Substitutions in an antibody Fv against a MoaD/ThiS family protein

The binder, an antibody Fv, covers a mixed surface on a MoaD/ThiS family protein from Nitrososphaerota. Aliphatic side chains on the target's strands form a hydrophobic patch, bordered by a proline-containing tail and by loops that carry a leucine, small polar residues and lysines.

Target sequence: MMAVHEDSMIKVSVDYVALIADLMSKHREIIELPRGSSVKDLINKLVARSNGLKDILQEIGVIVIVNGLSSKSNKVLNDGDKVVLLPPASGG

Starting design: VH: EVQLVESGGGVVQPGRSLRLSCAASGFALSTAAMHWVRQAPGRGLEWVAVIEVDPDDKHYVDSVKGRFTISRDNSKNTLYLQMNSLRAEDTAVYFCASTFFDEGELSEYWGQGTLVTVSS VL: DIQMTQSPSSLSASVGDRVTITCRASQSVGYNLNWYQQKPGKAPNLLIFAASYLQSGVPSRFSGSGSGTEFTLTISSLQPEDFAAYYCLQNGEDSFTFGQGTRLEIK

Predicted structure:
């Protein structure tokens, strides 16, 4: 049974800041996710593509901002959301 | 460049309704999370509500749930707070604020507030 | 709702002092904490976002630290323009919560 339609997917813009941009070798990209996906689902998709991001997440963590708001991992994402990933600041 | 201007405050009796407006200029408010924050005279700040870029994504402080509705009109670039069943404890200066992230920097803008007084 | 408790509620200090304000959350908010300054009759001004990131244009004498449930705002050498009210805000839940505020006064 394959009833997946284009309207069952969302697109989010992900900005990578500071060392995360270096690890991902880009500053921004569009990521497709199933409708109903959370911040956690996005992070899992990205760490599956980047061992460097997986390492940083495990060692120091990653701060996630959605549309200018800091967000929990269970926040549900919507089509057109702008997501920003940045590392925790050191020595602050 | 960026400006937020609140209006619609005034003196109203308990149980009545009032609609606040926040006119935005210098950016499209549909591209940012928009907030209402209030401050009772002589007291601290209280976050009231947010509408996110997705207009169905709205959240409220518990004390106003079911009474207040945040909304926006993209054609007028204006944010609203519909306040129903007003109580004396809703008396405050109401600020609107916008938050967005661009090219690695967070931008946050605030209006100067509009006073709502709920008294009999 | 997450409760945010600031300490102290008020503080008297002299120009040049190091000042520390603490905010404690009733449950973990991760790094989802902002610090604001508010001067009388004015709207609040963002100082620190995401626990420790300095907002553009904010002097480097301001710094933030912490994660989870305990957070600190530090002013390393107090200046005359720093006498104001200070608030933390948790923004890690669907509803957001300010601390009750700290009034910083000149001694």

All structures and binding outcomes described here come from a predictive model, and none is measured. Residues are numbered sequentially along each chain, not by an antibody scheme. Each trial modifies the best design so far, called the parent.

Trial 1. Light N32G, in CDR-L1, leaves predicted binding about the same. Light Asn32 rests against target Ser70, whereas glycine, having no side chain, hardly reaches it. The contact appears to be worth little in this setting, and the parent is kept.

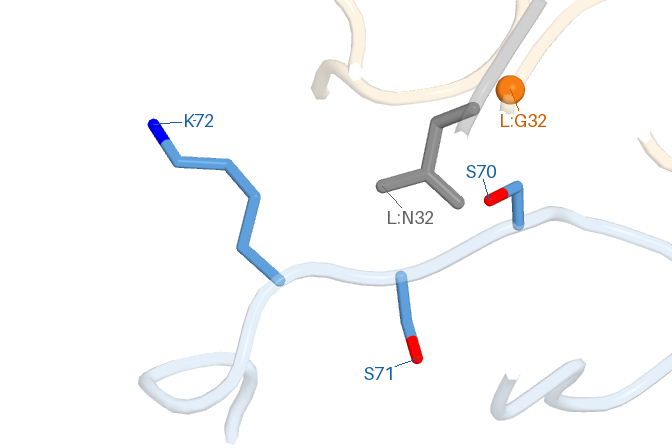
Light N32G beside target Ser70, Ser71 and Lys72, with the old side chain in gray, the new residue in orange and the target's residues in blue. Dashes in these pictures mark polar contacts in a single prediction; the discussion ignores those that don't recur across predictions.

Trial 2. Heavy D54N/D57L, in CDR-H2, makes the design more likely to bind, by the model. Heavy Asp54 hydrogen bonds to target Asn78 and heavy Asp57 forms a salt bridge with target Lys75, while their replacements only graze these partners. Losing those contacts does not explain the gain. Removing charge from an acidic loop may lower the cost of shedding water, but neither substitution is tested alone. Both are carried forward.

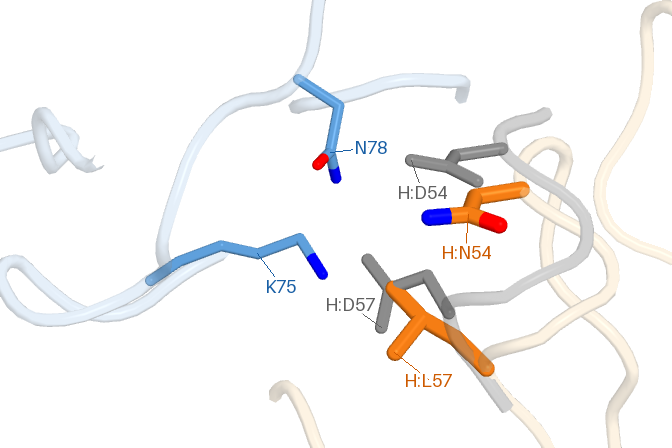
Heavy D54N/D57L with target Lys75 and Asn78.

Trial 3. With heavy H35R, in CDR-H1, predicted binding is weaker. Heavy His35 is in marginal contact with target Leu69, and arginine finds no lasting partner on the target. A long, charged side chain may fit poorly at this position, which usually lies near the junction of the heavy and light domains. Histidine stays.

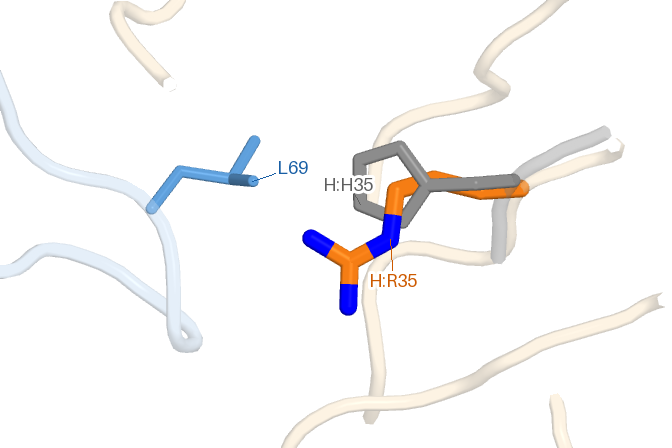
Heavy H35R with target Leu69.

Trial 4. Heavy F101W, in CDR-H3, gives much stronger predicted binding. In the parent, heavy Phe101 lies against target Ile65 and Val84. Tryptophan keeps those contacts, extends to target Val17 and Leu86, and hydrogen bonds to target Asp15. The larger indole probably covers the hydrophobic strands more fully, and it offers a hydrogen bond donor that phenylalanine lacks. This design becomes the parent.

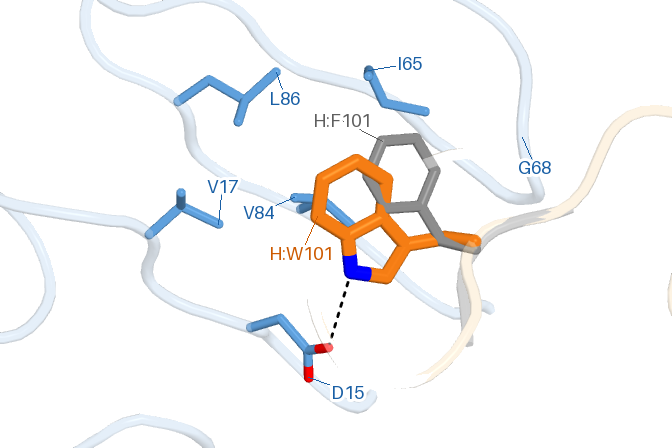
Heavy F101W among target Asp15, Val17, Ile65, Gly68, Val84 and Leu86.

Trial 5. Light N91Y, in CDR-L3, leaves the design far less likely to bind, by the model. Light Asn91 only brushes target Ser70, whereas tyrosine presses against it. The closer contact does not itself account for the loss, although a bulky ring may crowd this target loop or the neighbouring binder loops. The substitution is dropped.

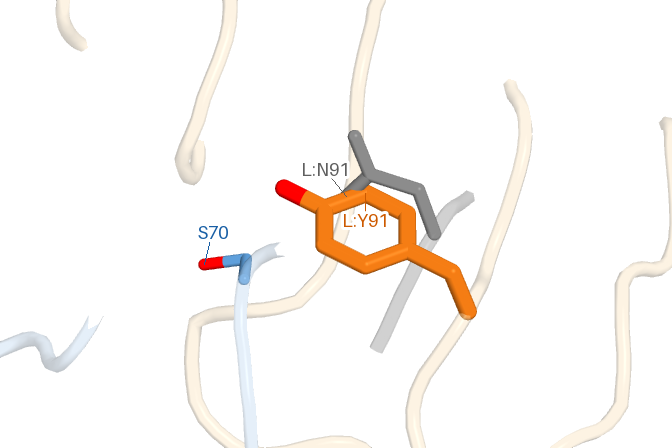
Light N91Y with target Ser70.

Trial 6. After heavy E52L/N54R, in CDR-H2, predicted binding is much weaker. Heavy Glu52 lies against target Leu69 and forms a salt bridge with target Lys75, while heavy Asn54 scarcely meets target Asn78. The model cannot place the variant reliably, so its contacts are unknown. Removing a carboxylate and adding positive charge near a lysine is plausibly unfavorable, but the two effects cannot be separated. Neither substitution is kept.

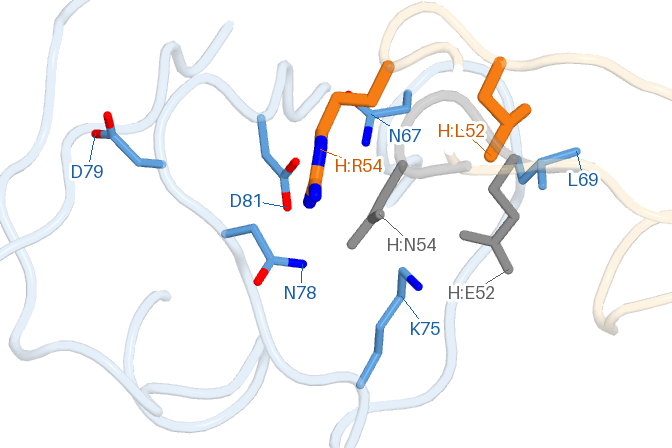
Heavy E52L/N54R with target Asn67, Leu69, Lys75, Asn78, Asp79 and Asp81.

Trial 7. Light Y53K, in CDR-L2, sharply weakens predicted binding. Light Tyr53 sits on target Leu86 and hydrogen bonds to the backbone of target Pro87. With lysine, the arrangement of the complex becomes uncertain. A flexible, charged side chain is probably a poor replacement for a ring that both covers nonpolar surface and holds a hydroxyl in place. Tyrosine is retained.

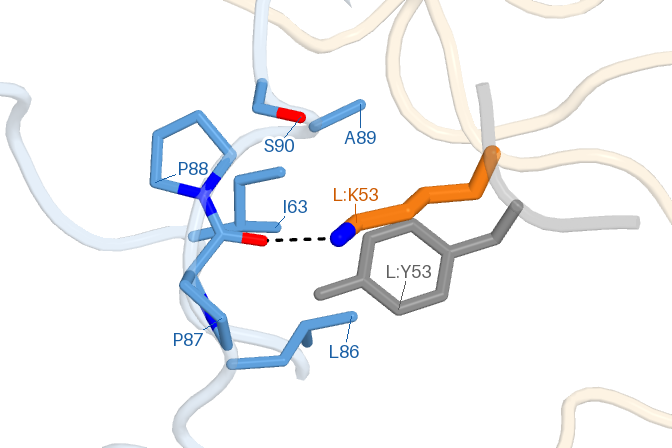
Light Y53K with target Ile63, Leu86, Pro87, Pro88, Ala89 and Ser90.

Trial 8. Light N32G/F96H, in CDR-L1 and CDR-L3, strengthens predicted binding. In this parent, light Asn32 hydrogen bonds to target Ser70 and light Phe96 leans on target Leu69. Both new residues make only glancing contact, so the contacts offer no clear explanation, though smaller side chains may give the target loop more room. The neutral result of light N32G in trial 1 suggests a role for the histidine, but that parent was different and the credit remains with the pair. Both substitutions enter the parent.

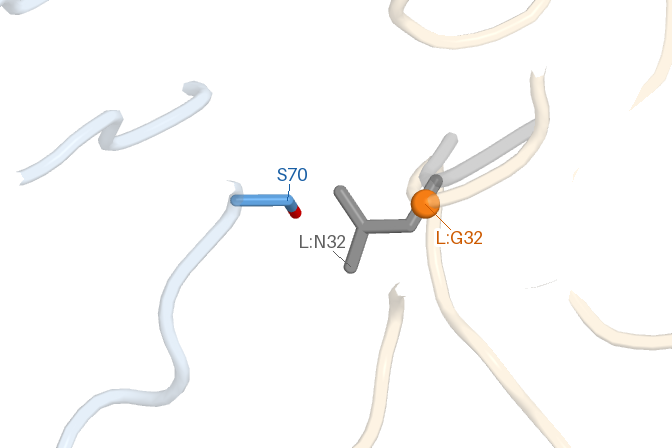
Light N32G with target Ser70.

Trial 9. With heavy V53I, in CDR-H2, the model finds the design much less likely to bind. Valine and isoleucine both contact target Asn67. Elsewhere, heavy Thr99 gains contact with target Gly68, while heavy Trp101 loses target Val17. The extra carbon may shift the binder enough to disturb the tryptophan's fit on the strands. Valine stays.

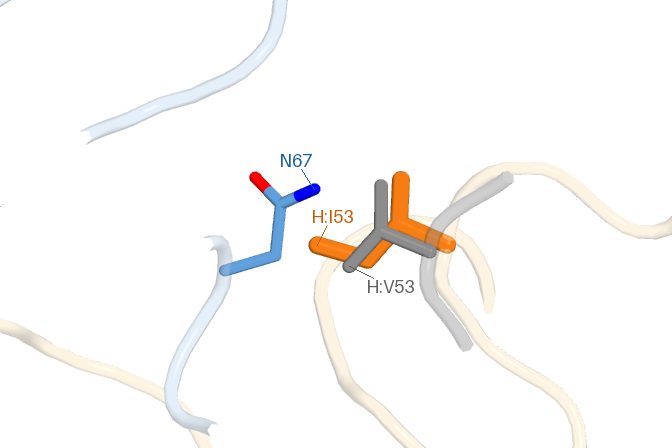
Heavy V53I with target Asn67.

Trial 10. Heavy L106F, in CDR-H3, makes no appreciable difference to predicted binding. Either side chain lies over target Gly68. Hydrogen bonds appear from heavy Thr99 to the backbone of that glycine and from heavy Trp101 to target Asp15, yet they bring no evident benefit, perhaps because they merely replace bonds to water. The parent is unchanged.

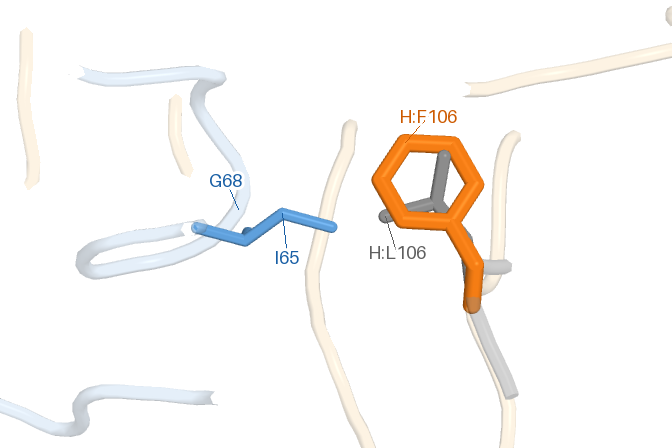
Heavy L106F with target Ile65 and Gly68.

Trial 11. Heavy L29I/light V29I, in CDR-H1 and CDR-L1, yields a design about as likely to bind as the parent, by the model. Neither position makes sustained contact with the target before or after. These conservative exchanges probably preserve the internal packing of their loops. They are not adopted.

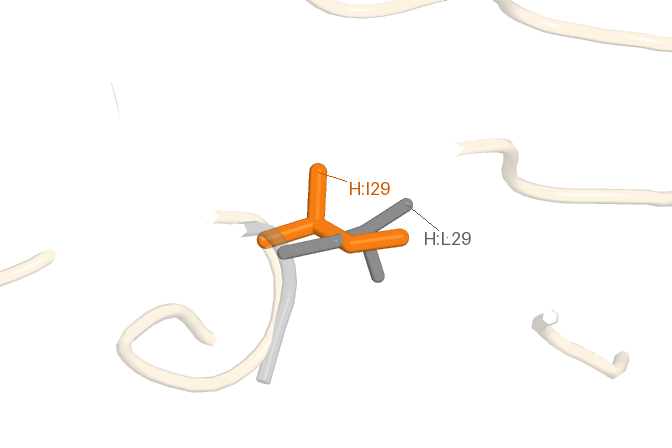
Heavy L29I, with no target residue close enough to be drawn.

Trial 12. Heavy L29I alone leaves predicted binding level with the parent's. Isoleucine, like leucine, has no steady partner on the target. Together with trial 11, this argues against opposing effects having cancelled in the pair. Leucine is kept.

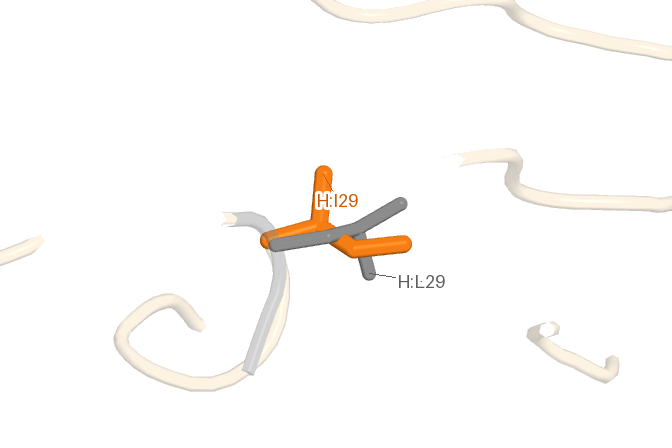
Heavy L29I, with no target residue within drawing range.

Trial 13. Combining heavy L29I/L106F leaves predicted binding essentially unchanged. Heavy Ile29 stays off the interface, and heavy Phe106 covers target Gly68 as leucine does. The hydrogen bonds seen in trial 10 return, and heavy Val50 comes against target Leu69. Added contacts alone are thus an unreliable sign of improvement. The parent stands.

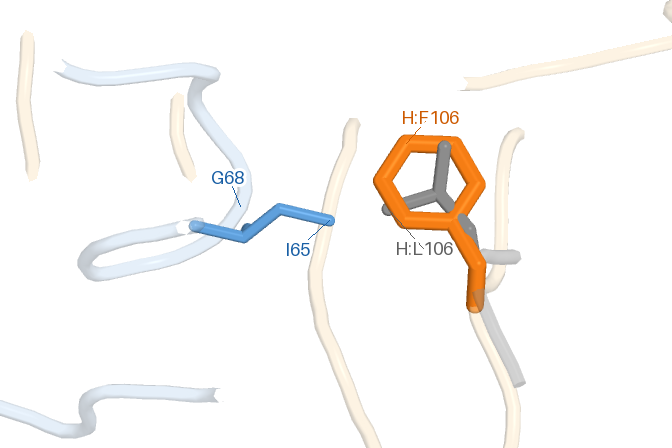
Heavy L106F beside target Ile65 and Gly68.

Trial 14. Heavy F100L/light F49R, in CDR-H3 and the light framework, makes binding far less likely, by the model. Heavy Phe100 lightly touches target Gly68, and light Phe49 skims target Ile65 and Leu86. No dependable placement emerges for the variant. Arginine may bring an unpaired charge to the hydrophobic patch, or leucine may support CDR-H3 less well, and this trial cannot distinguish the two. Both are discarded.

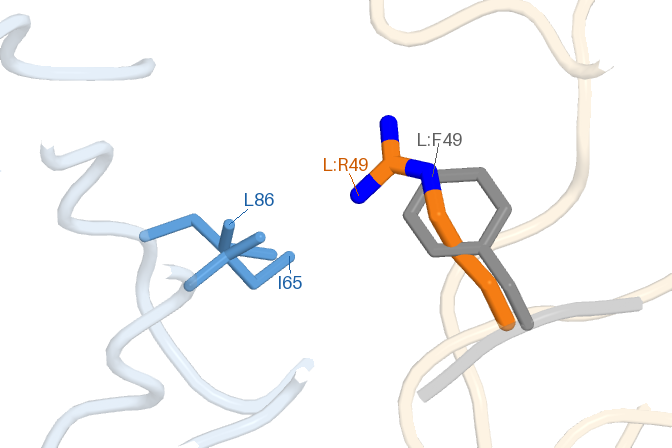
Light F49R with target Ile65 and Leu86.

Trial 15. Heavy W101F/light G32N restores two starting residues, and predicted binding is much weaker. Heavy Phe101 holds target Ile65, Val84 and Leu86 but, unlike tryptophan, misses target Val17. Light Asn32 and Asn91 gain hydrogen bonds to target Ser70, while light Glu93 loses its salt bridge with target Lys72. Reduced coverage of the strands is a likely contributor given trial 4, though the light substitution may share responsibility. The parent is retained.

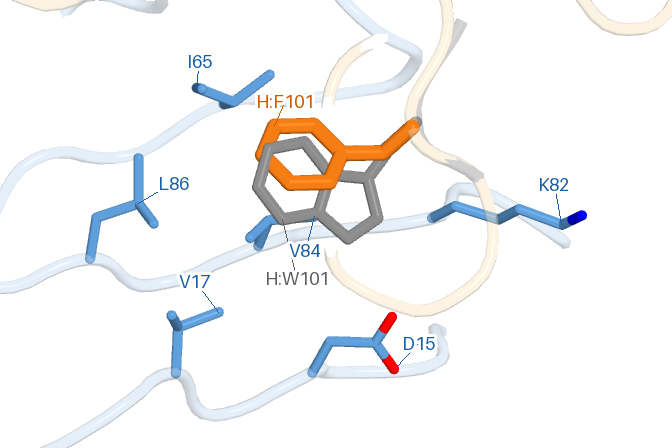
Heavy W101F among target Asp15, Val17, Ile65, Lys82, Val84 and Leu86.

The best design overall is that of trial 8, which carries heavy D54N/D57L/F101W and light N32G/F96H. Its predicted binding is much stronger than that of the starting design, and its interface is modelled with confidence.

Final design: VH: EVQLVESGGGVVQPGRSLRLSCAASGFALSTAAMHWVRQAPGRGLEWVAVIEVNPDLKHYVDSVKGRFTISRDNSKNTLYLQMNSLRAEDTAVYFCASTFWDEGELSEYWGQGTLVTVSS VL: DIQMTQSPSSLSASVGDRVTITCRASQSVGYGLNWYQQKPGKAPNLLIFAASYLQSGVPSRFSGSGSGTEFTLTISSLQPEDFAAYYCLQNGEDSHTFGQGTRLEIK

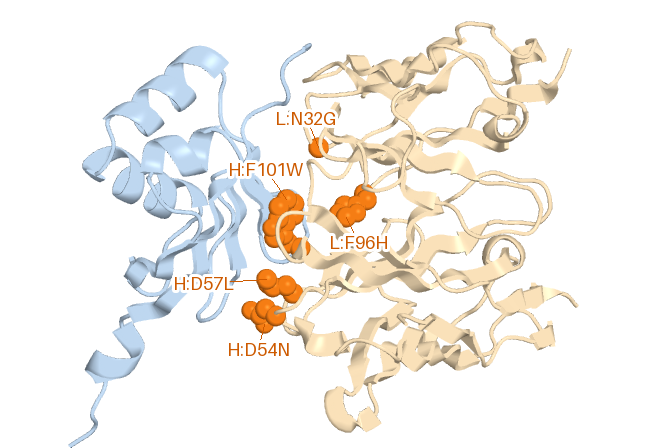
The whole final complex, with the target in pale blue, the binder in pale orange and the side chains that differ from the start as orange spheres.

Against this target, the predictions favor aromatic coverage of the hydrophobic strands and the adjoining tail. The clearest preference is for tryptophan at heavy 101, spanning target Val17, Ile65, Val84 and Leu86. Its hydrogen bond to target Asp15 comes and goes and seems secondary. Tyrosine is favored over lysine at light 53, where it contacts target Leu86 and Ala89 and bonds to the backbone of target Pro87. Light Tyr31 and Ala50, neither of them varied, cover target Ile63.

Along the target's loops, the favored design pairs acidic side chains with lysines: heavy Glu52 with target Lys75, and light Glu93 with target Lys72, although neither pairing is tested in isolation. Heavy Ala33 and Glu52 flank target Leu69. Valine is preferred at heavy 53, against target Asn67, while leucine or phenylalanine serves at heavy 106, over target Gly68. The model also prefers the uncharged heavy Asn54/Leu57 pair and the smaller light Gly32/His96 pair, despite their sparse contacts.

The predictions disfavor added bulk beside these loops, as with isoleucine at heavy 53 or tyrosine at light 91. They also argue against new positive charge at the interface positions tried, since every variant that introduces arginine or lysine, alone or in a pair, has weaker predicted binding.